The target is a DUF7691 family protein from Nocardia.

Target sequence: MGYVMEVYLGDMAQLEAVIGSKDDALLSRILEAGGGGVEPEIFRAIVNGGPFTDDDADDYTAAMEFLCLHLGGENIASVEFSFGDDPDITDLFYDWAFEDQLPEPESSGCGTWSKESAAEHLDEWLEDSGADFIDQDSGEMDWDEVRQDTWWANQSKVAGKDLFFFWGGLNCD

Starting minibinder sequence: MSEREELIEKIKMLMEHVYNSPDFSGNIYHKLQILVDMLENDPDVDFSKIKERLSIILYQRREDEEFKKIAKWLKENS

The predicted pose of the binder on its target:
């Protein structure tokens, strides 16, 4: 029926820095932690900056998802979607966050929304619409009534972290 | 027991544990339920992808003793 999108808080600069870092200590810790079930050779290629192969492109996606968690990120949502049903969500999936460093995956992907872009989105939304969603008695925001991407932007601001939208592991019925 | 049945059994054990935990996490429970639903309802599901997703979930809760047990089982049976 559709795909499951995994939404993460993480640090883009930190993730990019792993690629080609040759940080053997980090590689050892990744492998000791089990690598989220991804084969060690995938992480060796990422840490060494190559060689990369197109046949492994979807494995690099899975490896970067594990690294997001390993480096202190947090998975904050699992969201079912179908391509073409929501153009705002679909745009998040057409980007390949690591396009300059890793081969484009075939059956997976990762969109990204920087914490700066998330903060700008949230500020604009608060200015335009936010008052409509504040409980008059408590003064608190009713996050259950806002769009999912506004809630994600708020989580990004609170954590001071970027947003990552990993997909391609599994289909949902 | 088949690989499908073993995965379902282990994931359901984790779901029971999460449901009964004082620190119940709806997010973790939901992720586990997605995996069980796929295993039970999709005859073409890719078990290696299920295991990858499960491994990531097990890592998120790696300090939990029941999650540690299932992580060990998965490593030994993969």
């Amino acid at each position: 029926m559709g795909y499951v999108m995994e939404v993460y808080l993480g640090d883009m600069a930190q993730l990019e820095a792993v690629i080609g870092s040759k940080d053997d200590a980090l590689l050892s810790r990744i492998l000791e932690a089990g690598g989220g079930g991804v084969e060690p050779e995938i992480f060796r290629a990422i840490v060494n900056g190559g060689p990369f192969t197109d046949d492994d492109a979807d494995d690099y996606t899975a490896a970067m998802e594990f690294l997001c968690l390993h480096l202190g990120g947090e998975n904050i949502a699992s969201v079912e979607f179908s391509f073409g049903d929501d153009p705002d969500i679909t745009d998040l999936f057409y980007d390949w966050a690591f396009e300059d460093q890793l081969p484009e995956p075939e059956s997976s992907g990762c969109g990204t929304w920087s914490k700066e872009s998330a903060a700008e989105h949230l500020d604009e939304w608060l200015e335009d619409s936010g008052a409509d969603f504040i409980d008059q008695d408590s003064g608190e925001m009713d996050w259950d009534e806002v769009r999912q991407d506004t809630w994600w932007a708020n989580q990004s601001k609170v954590a001071g972290k970027d947003l990552f939208f990993f997909w391609g592991g599994l289909n949902c019925d | 027991m088949s690989e499908r049945e073993e995965l379902i059994e282990k994931i359901k054990m984790l779901m029971e544990h999460v449901y009964n935990s004082p620190d119940f996490s709806g997010n973790i429970y939901h992720k586990l339920q997605i995996l069980v639903d796929m295993l039970e309802n999709d005859p073409d599901v890719d078990f290696s992808k299920i295991k990858e997703r499960l491994s990531i979930i097990l890592y998120q809760r790696r300090e939990d003793e029941e999650f540690k047990k299932i992580a060990k089982w998965l490593k030994e049976n993969s």

Nothing here has been measured in a laboratory: the structures and all effects on binding are computed predictions.

## Round 1: Y59→I

What happens when Y59, in the binder's third helix, becomes isoleucine?

The replacement is predicted to impair binding severely. Tyrosine rests against target F66, L69 and H70 and forms a hydrogen bond with H70, whereas the isoleucine variant cannot be placed on the target with confidence. A short, branched side chain probably cannot stand in for the ring and its hydroxyl. The starting design remains the incumbent.

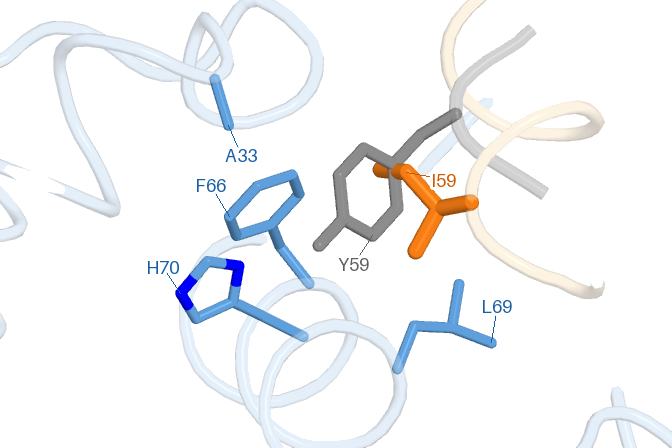
Binder Y59→I is shown with the old side chain in gray, the new one in orange, and target A33, F66, L69 and H70 in blue. Each close-up shows one of several predicted models, with close polar atoms joined by dashes; the discussion ignores those that don't recur across predictions.

## Round 2: R53→H

How does the binder fare with histidine in place of R53, also in helix 3?

It underperforms in silico, so arginine stays. Both side chains touch target L170, but histidine trades a salt bridge with target E65 for a hydrogen bond to the backbone of target G168. Binder K31 also loses its hydrogen bond to target S78. Being shorter and mostly uncharged, histidine is likely a poorer partner for this acidic site.

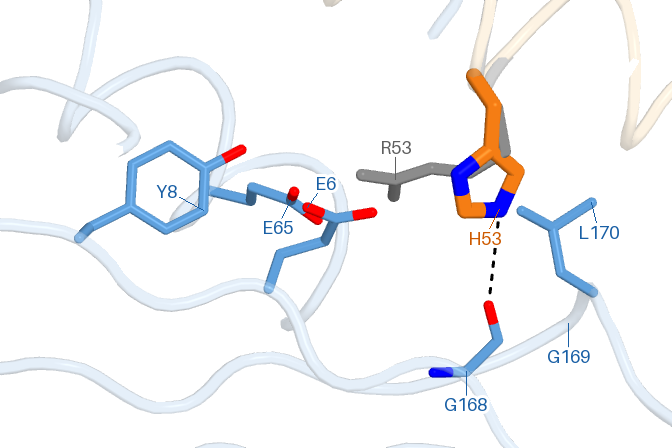
Binder R53→H is shown among target E6, Y8, E65, G168, G169 and L170.

## Round 3: Y59→S

What does serine do in place of binder Y59?

The calculation strongly disfavors it, and the incumbent stands. No reliable bound arrangement emerges to compare with tyrosine's contacts at target F66, L69 and H70. Serine has a hydroxyl too, but presumably lacks the reach and broad nonpolar surface that the ring provides.

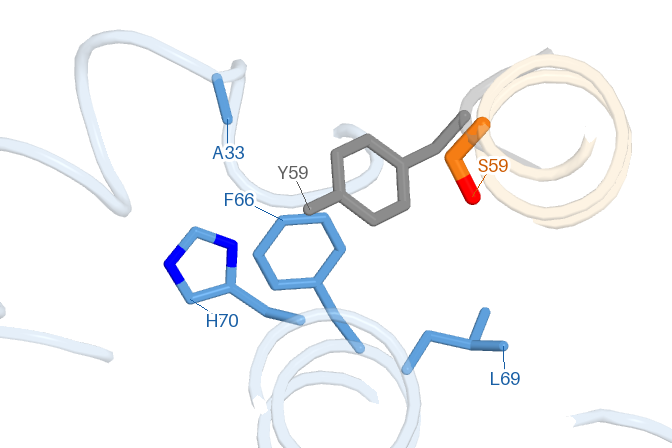
Binder Y59→S is overlaid on the earlier design's pose, beside target A33, F66, L69 and H70.

## Round 4: K49→L

Does it matter if K49, in binder helix 3, becomes leucine?

Predicted binding is essentially unchanged, and lysine is kept. Lysine only grazes target G169 and L170, while leucine settles against both. The closer nonpolar contact with this loop brings no evident advantage.

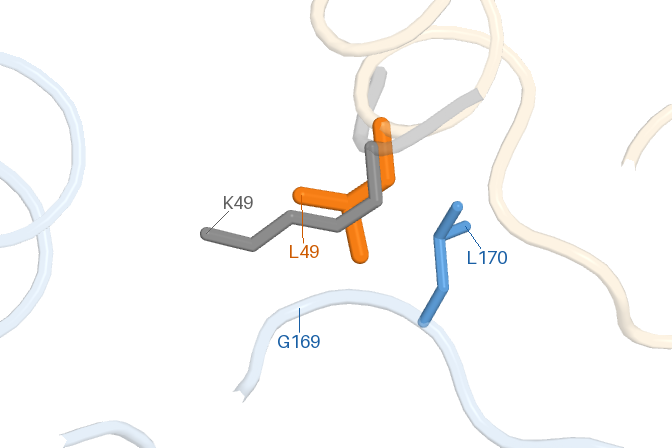
Binder K49→L appears next to target G169 and L170.

## Round 5: Y59→A

What follows from putting alanine at binder position 59?

The variant underperforms in silico by a wide margin and is set aside. Its position on the target is uncertain, so its contacts cannot be described. Isoleucine, serine and alanine all lack the aromatic ring, which suggests that tyrosine's fit against target F66, L69 and H70 anchors the complex. These rounds do not separate the ring's contribution from that of the hydrogen bond.

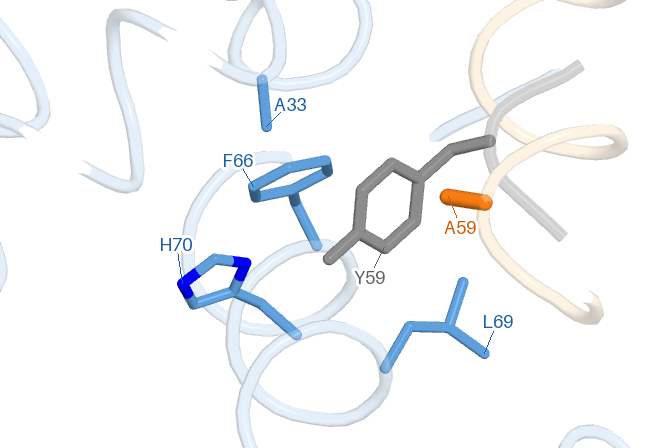
Binder Y59→A is drawn with target A33, F66, L69 and H70.

## Round 6: H30→A

How does the design respond to alanine in place of H30, in binder helix 2?

It performs about as well as the incumbent, which is retained. Histidine just brushes target S78, and alanine makes no lasting contact with the target. There seems to be little at stake in so marginal an interaction.

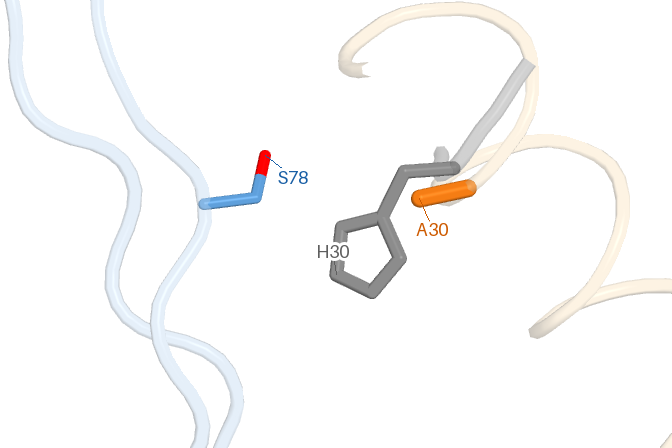
Binder H30→A is shown near target S78.

## Round 7: I56→V

What is the effect of exchanging I56, in binder helix 3, for valine?

The replacement is disfavored by the calculation and is not kept. Isoleucine makes light contact with target Y8, G36, E65 and L69. Valine, one carbon smaller, still skims Y8, G36 and L69 but no longer reaches E65. Side-chain length may therefore matter here, even though the contacts are loose.

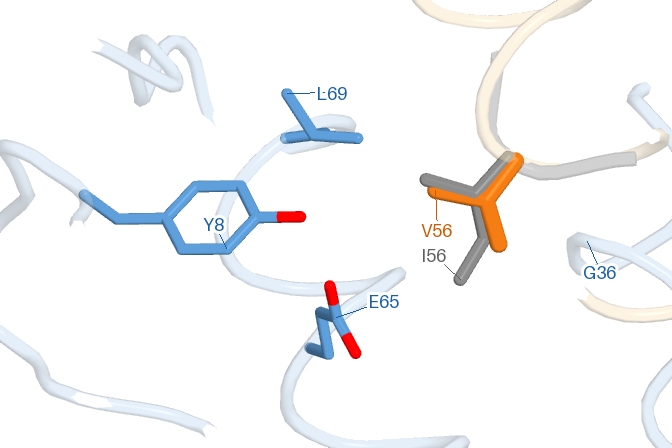
Binder I56→V is drawn among target Y8, G36, E65 and L69.

## Round 8: M38→Y

What comes of replacing M38, in binder helix 2, with tyrosine?

Tyrosine is predicted to improve binding, and this variant becomes the incumbent. Methionine lies against target L170. Tyrosine preserves that contact, extends to target C172 and forms a hydrogen bond with the backbone of target G2. A ring tipped with a hydroxyl plausibly suits this spot, where the two ends of the target chain offer both nonpolar surface and accessible backbone.

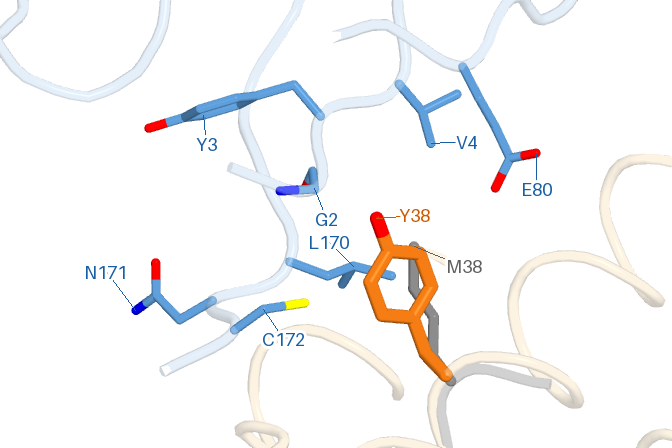
Binder M38→Y is shown with nearby target residues, including G2, V4, L170 and C172.

## Round 9: Q60→M

With Y38 in place, how does methionine compare with Q60 in binder helix 3?

It outperforms glutamine in silico by a large margin, so M60 joins Y38 in the incumbent. Glutamine contacts target L69, while methionine fits against both L69 and target N75. The two side chains are similar in length, and the likely benefit is that a flexible, nonpolar chain covers the leucine without the cost of burying an amide.

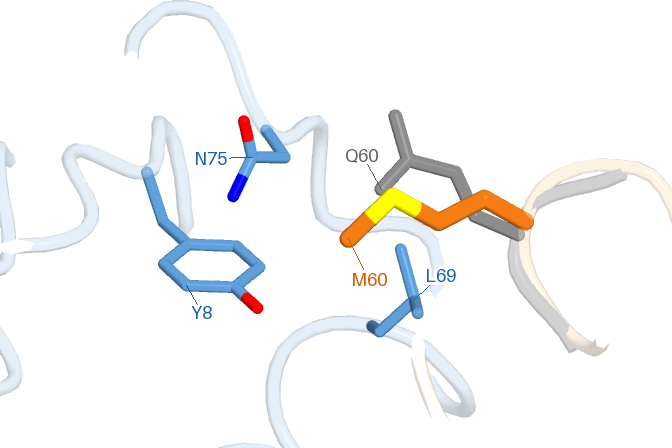
Binder Q60→M appears beside target Y8, L69 and N75.

## Round 10: K49→N

What if binder K49 becomes asparagine?

The calculation has no real preference, and the incumbent keeps its lysine. Lysine here lies at the fringe of target G168 and G169, and asparagine only skims G169. Binder Y59 also loses contact with target A33, at no apparent cost. Together with the leucine result, this suggests that the charge at position 49 matters little in these designs.

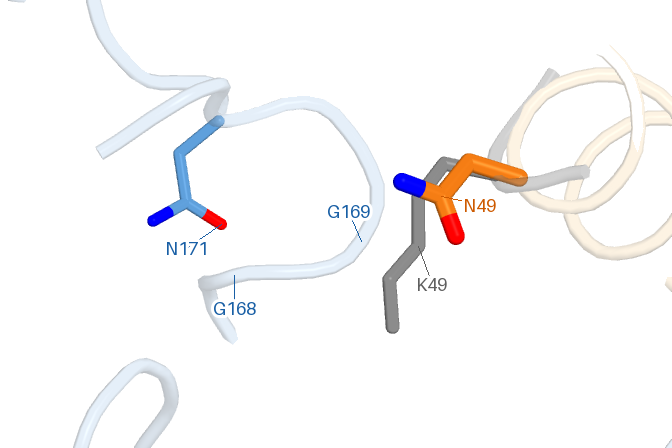
Binder K49→N is drawn with target G168, G169 and N171.

## Round 11: M60→Y

How does tyrosine fare in place of binder M60?

It is predicted to impair binding sharply, so methionine stays. Tyrosine keeps the packing against target L69 and N75 and adds hydrogen bonds to target Y8 and N75, while binder H30 loses contact with target S78. These contacts do not explain so large a drop. The rigid ring may be awkward to accommodate, and new hydrogen bonds need not repay the cost of stripping water from polar groups.

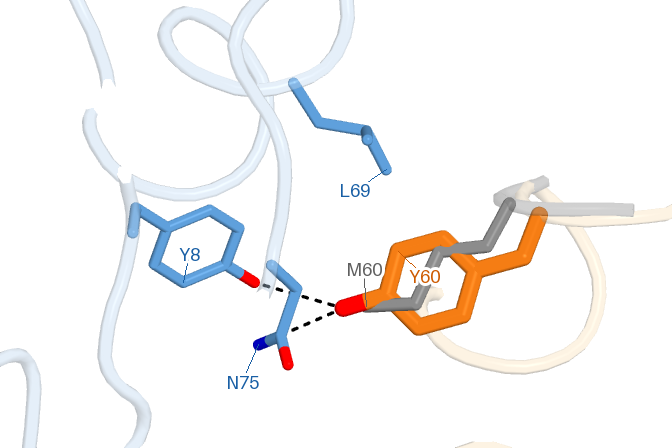
Binder M60→Y is shown alongside target Y8, L69 and N75.

## Round 12: I56→R

What happens when arginine takes the place of binder I56?

The calculation favors it, and R56 is carried forward with Y38 and M60. In the outgoing incumbent, isoleucine sits against target E65 and L69. Arginine keeps both contacts and adds a salt bridge to E65, so its long stem and charged tip appear to match a leucine and a glutamate lying side by side.

The interface also shifts elsewhere. In a binder loop, D42 gains a hydrogen bond to target N171, while D44 and D46 form backbone-to-backbone hydrogen bonds with target C172 and L170, respectively. Binder I34 and Y38 lose contact with target V4, and Y38 also leaves target C172. The predicted gain may reflect this rearrangement as well as the salt bridge.

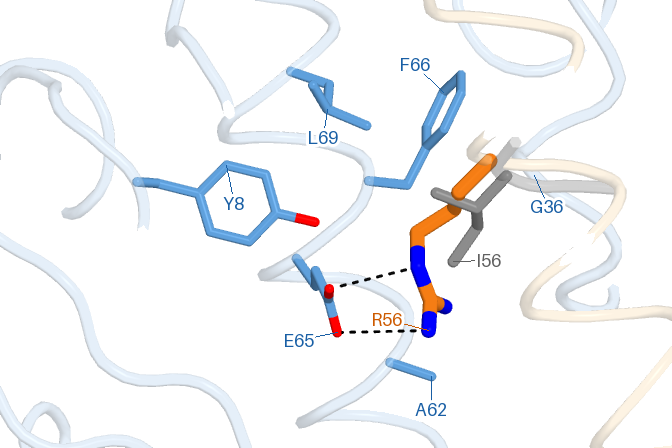
Binder I56→R is drawn among target Y8, G36, A62, E65, F66 and L69.

## Round 13: I50→L

What changes if I50, in binder helix 3, becomes its isomer leucine?

The two designs are roughly level in silico, and isoleucine is retained. Isoleucine nestles against target L170, which leucine touches only faintly. The exact fit of this nonpolar side chain does not seem critical.

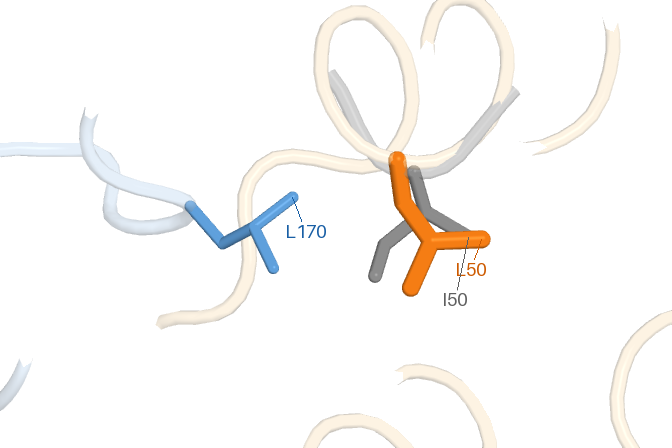
Binder I50→L appears next to target L170.

## Round 14: R56→M

How does methionine compare with arginine at binder position 56?

Methionine underperforms in silico, leaving the incumbent in place. It lies against target E65 and L69, as arginine does, and also reaches target F66, but it cannot form the salt bridge. The hydrogen bonds from binder D42, D44 and D46 to the target disappear too. Binder I34 and Y38 regain contact with target V4, and Y38 forms a hydrogen bond with the backbone of target L170, but these additions apparently do not make up the loss.

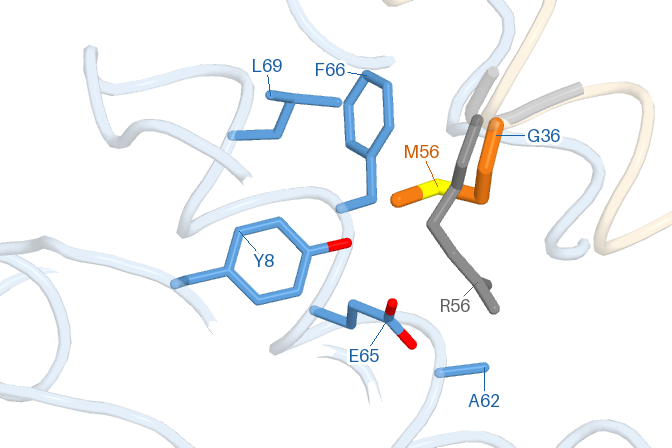
Binder R56→M is shown with target Y8, G36, A62, E65, F66 and L69.

## Round 15: R56→V

What does valine do in place of binder R56?

This replacement is predicted to impair binding, and arginine is kept. Its packing and salt bridge give way to glancing contacts with target Y8, G36 and L69, and binder D42, D44 and D46 again lose their hydrogen bonds to the target. Binder R53 takes over the salt bridge with target E65, and binder Y38 gains a hydrogen bond to the backbone of target L170. Even together, these do not seem to offset the loss of length and charge at position 56.

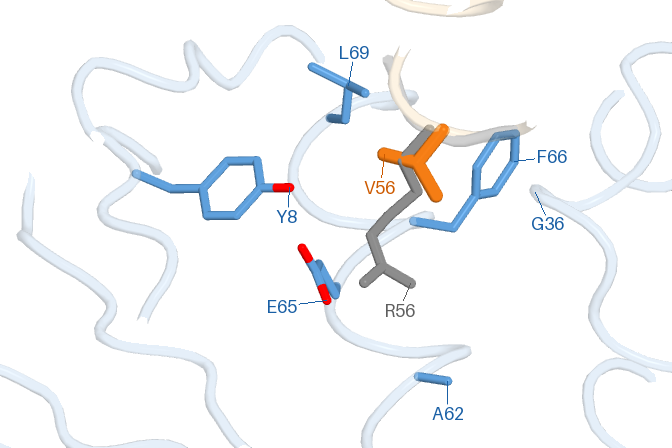
Binder R56→V is drawn beside target Y8, G36, A62, E65, F66 and L69.

## What the predictions favor

The best design overall carries M38→Y, Q60→M and I56→R. It far outperforms the starting design in silico, and its interface is predicted with confidence.

Final sequence: MSEREELIEKIKMLMEHVYNSPDFSGNIYHKLQILVDYLENDPDVDFSKIKERLSRILYMRREDEEFKKIAKWLKENS

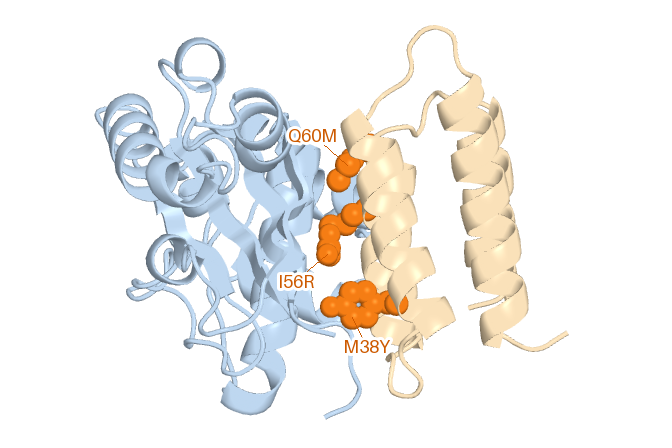
The whole final complex shows the target in pale blue, the binder in pale orange, and the side chains that differ from the start as orange spheres.

The predictions favor a binder whose third helix gathers around target L69 with three different kinds of side chain. Binder position 59 calls for tyrosine, covering target F66, L69 and H70 and forming a hydrogen bond with H70. Position 60 does best with flexible, nonpolar methionine against target L69 and N75. Position 56 prefers long, positively charged arginine, which combines packing with a salt bridge to target E65.

Arginine is also favored over histidine at binder position 53, where it pairs with target E65 at the start and target E6 in the final design. In binder helix 2, tyrosine is preferred at position 38, finally contacting target M1, L170 and the backbone of G2. Binder K31 forms a salt bridge with target E6, and binder D42, D44 and D46 hold the target's tail, though none of these positions is varied directly. Binder positions 30, 49 and 50 tolerate the replacements tried.

The calculations argue against smaller, nonaromatic residues at binder position 59, glutamine or bulky tyrosine at 60, and shorter, uncharged side chains at 53 and 56.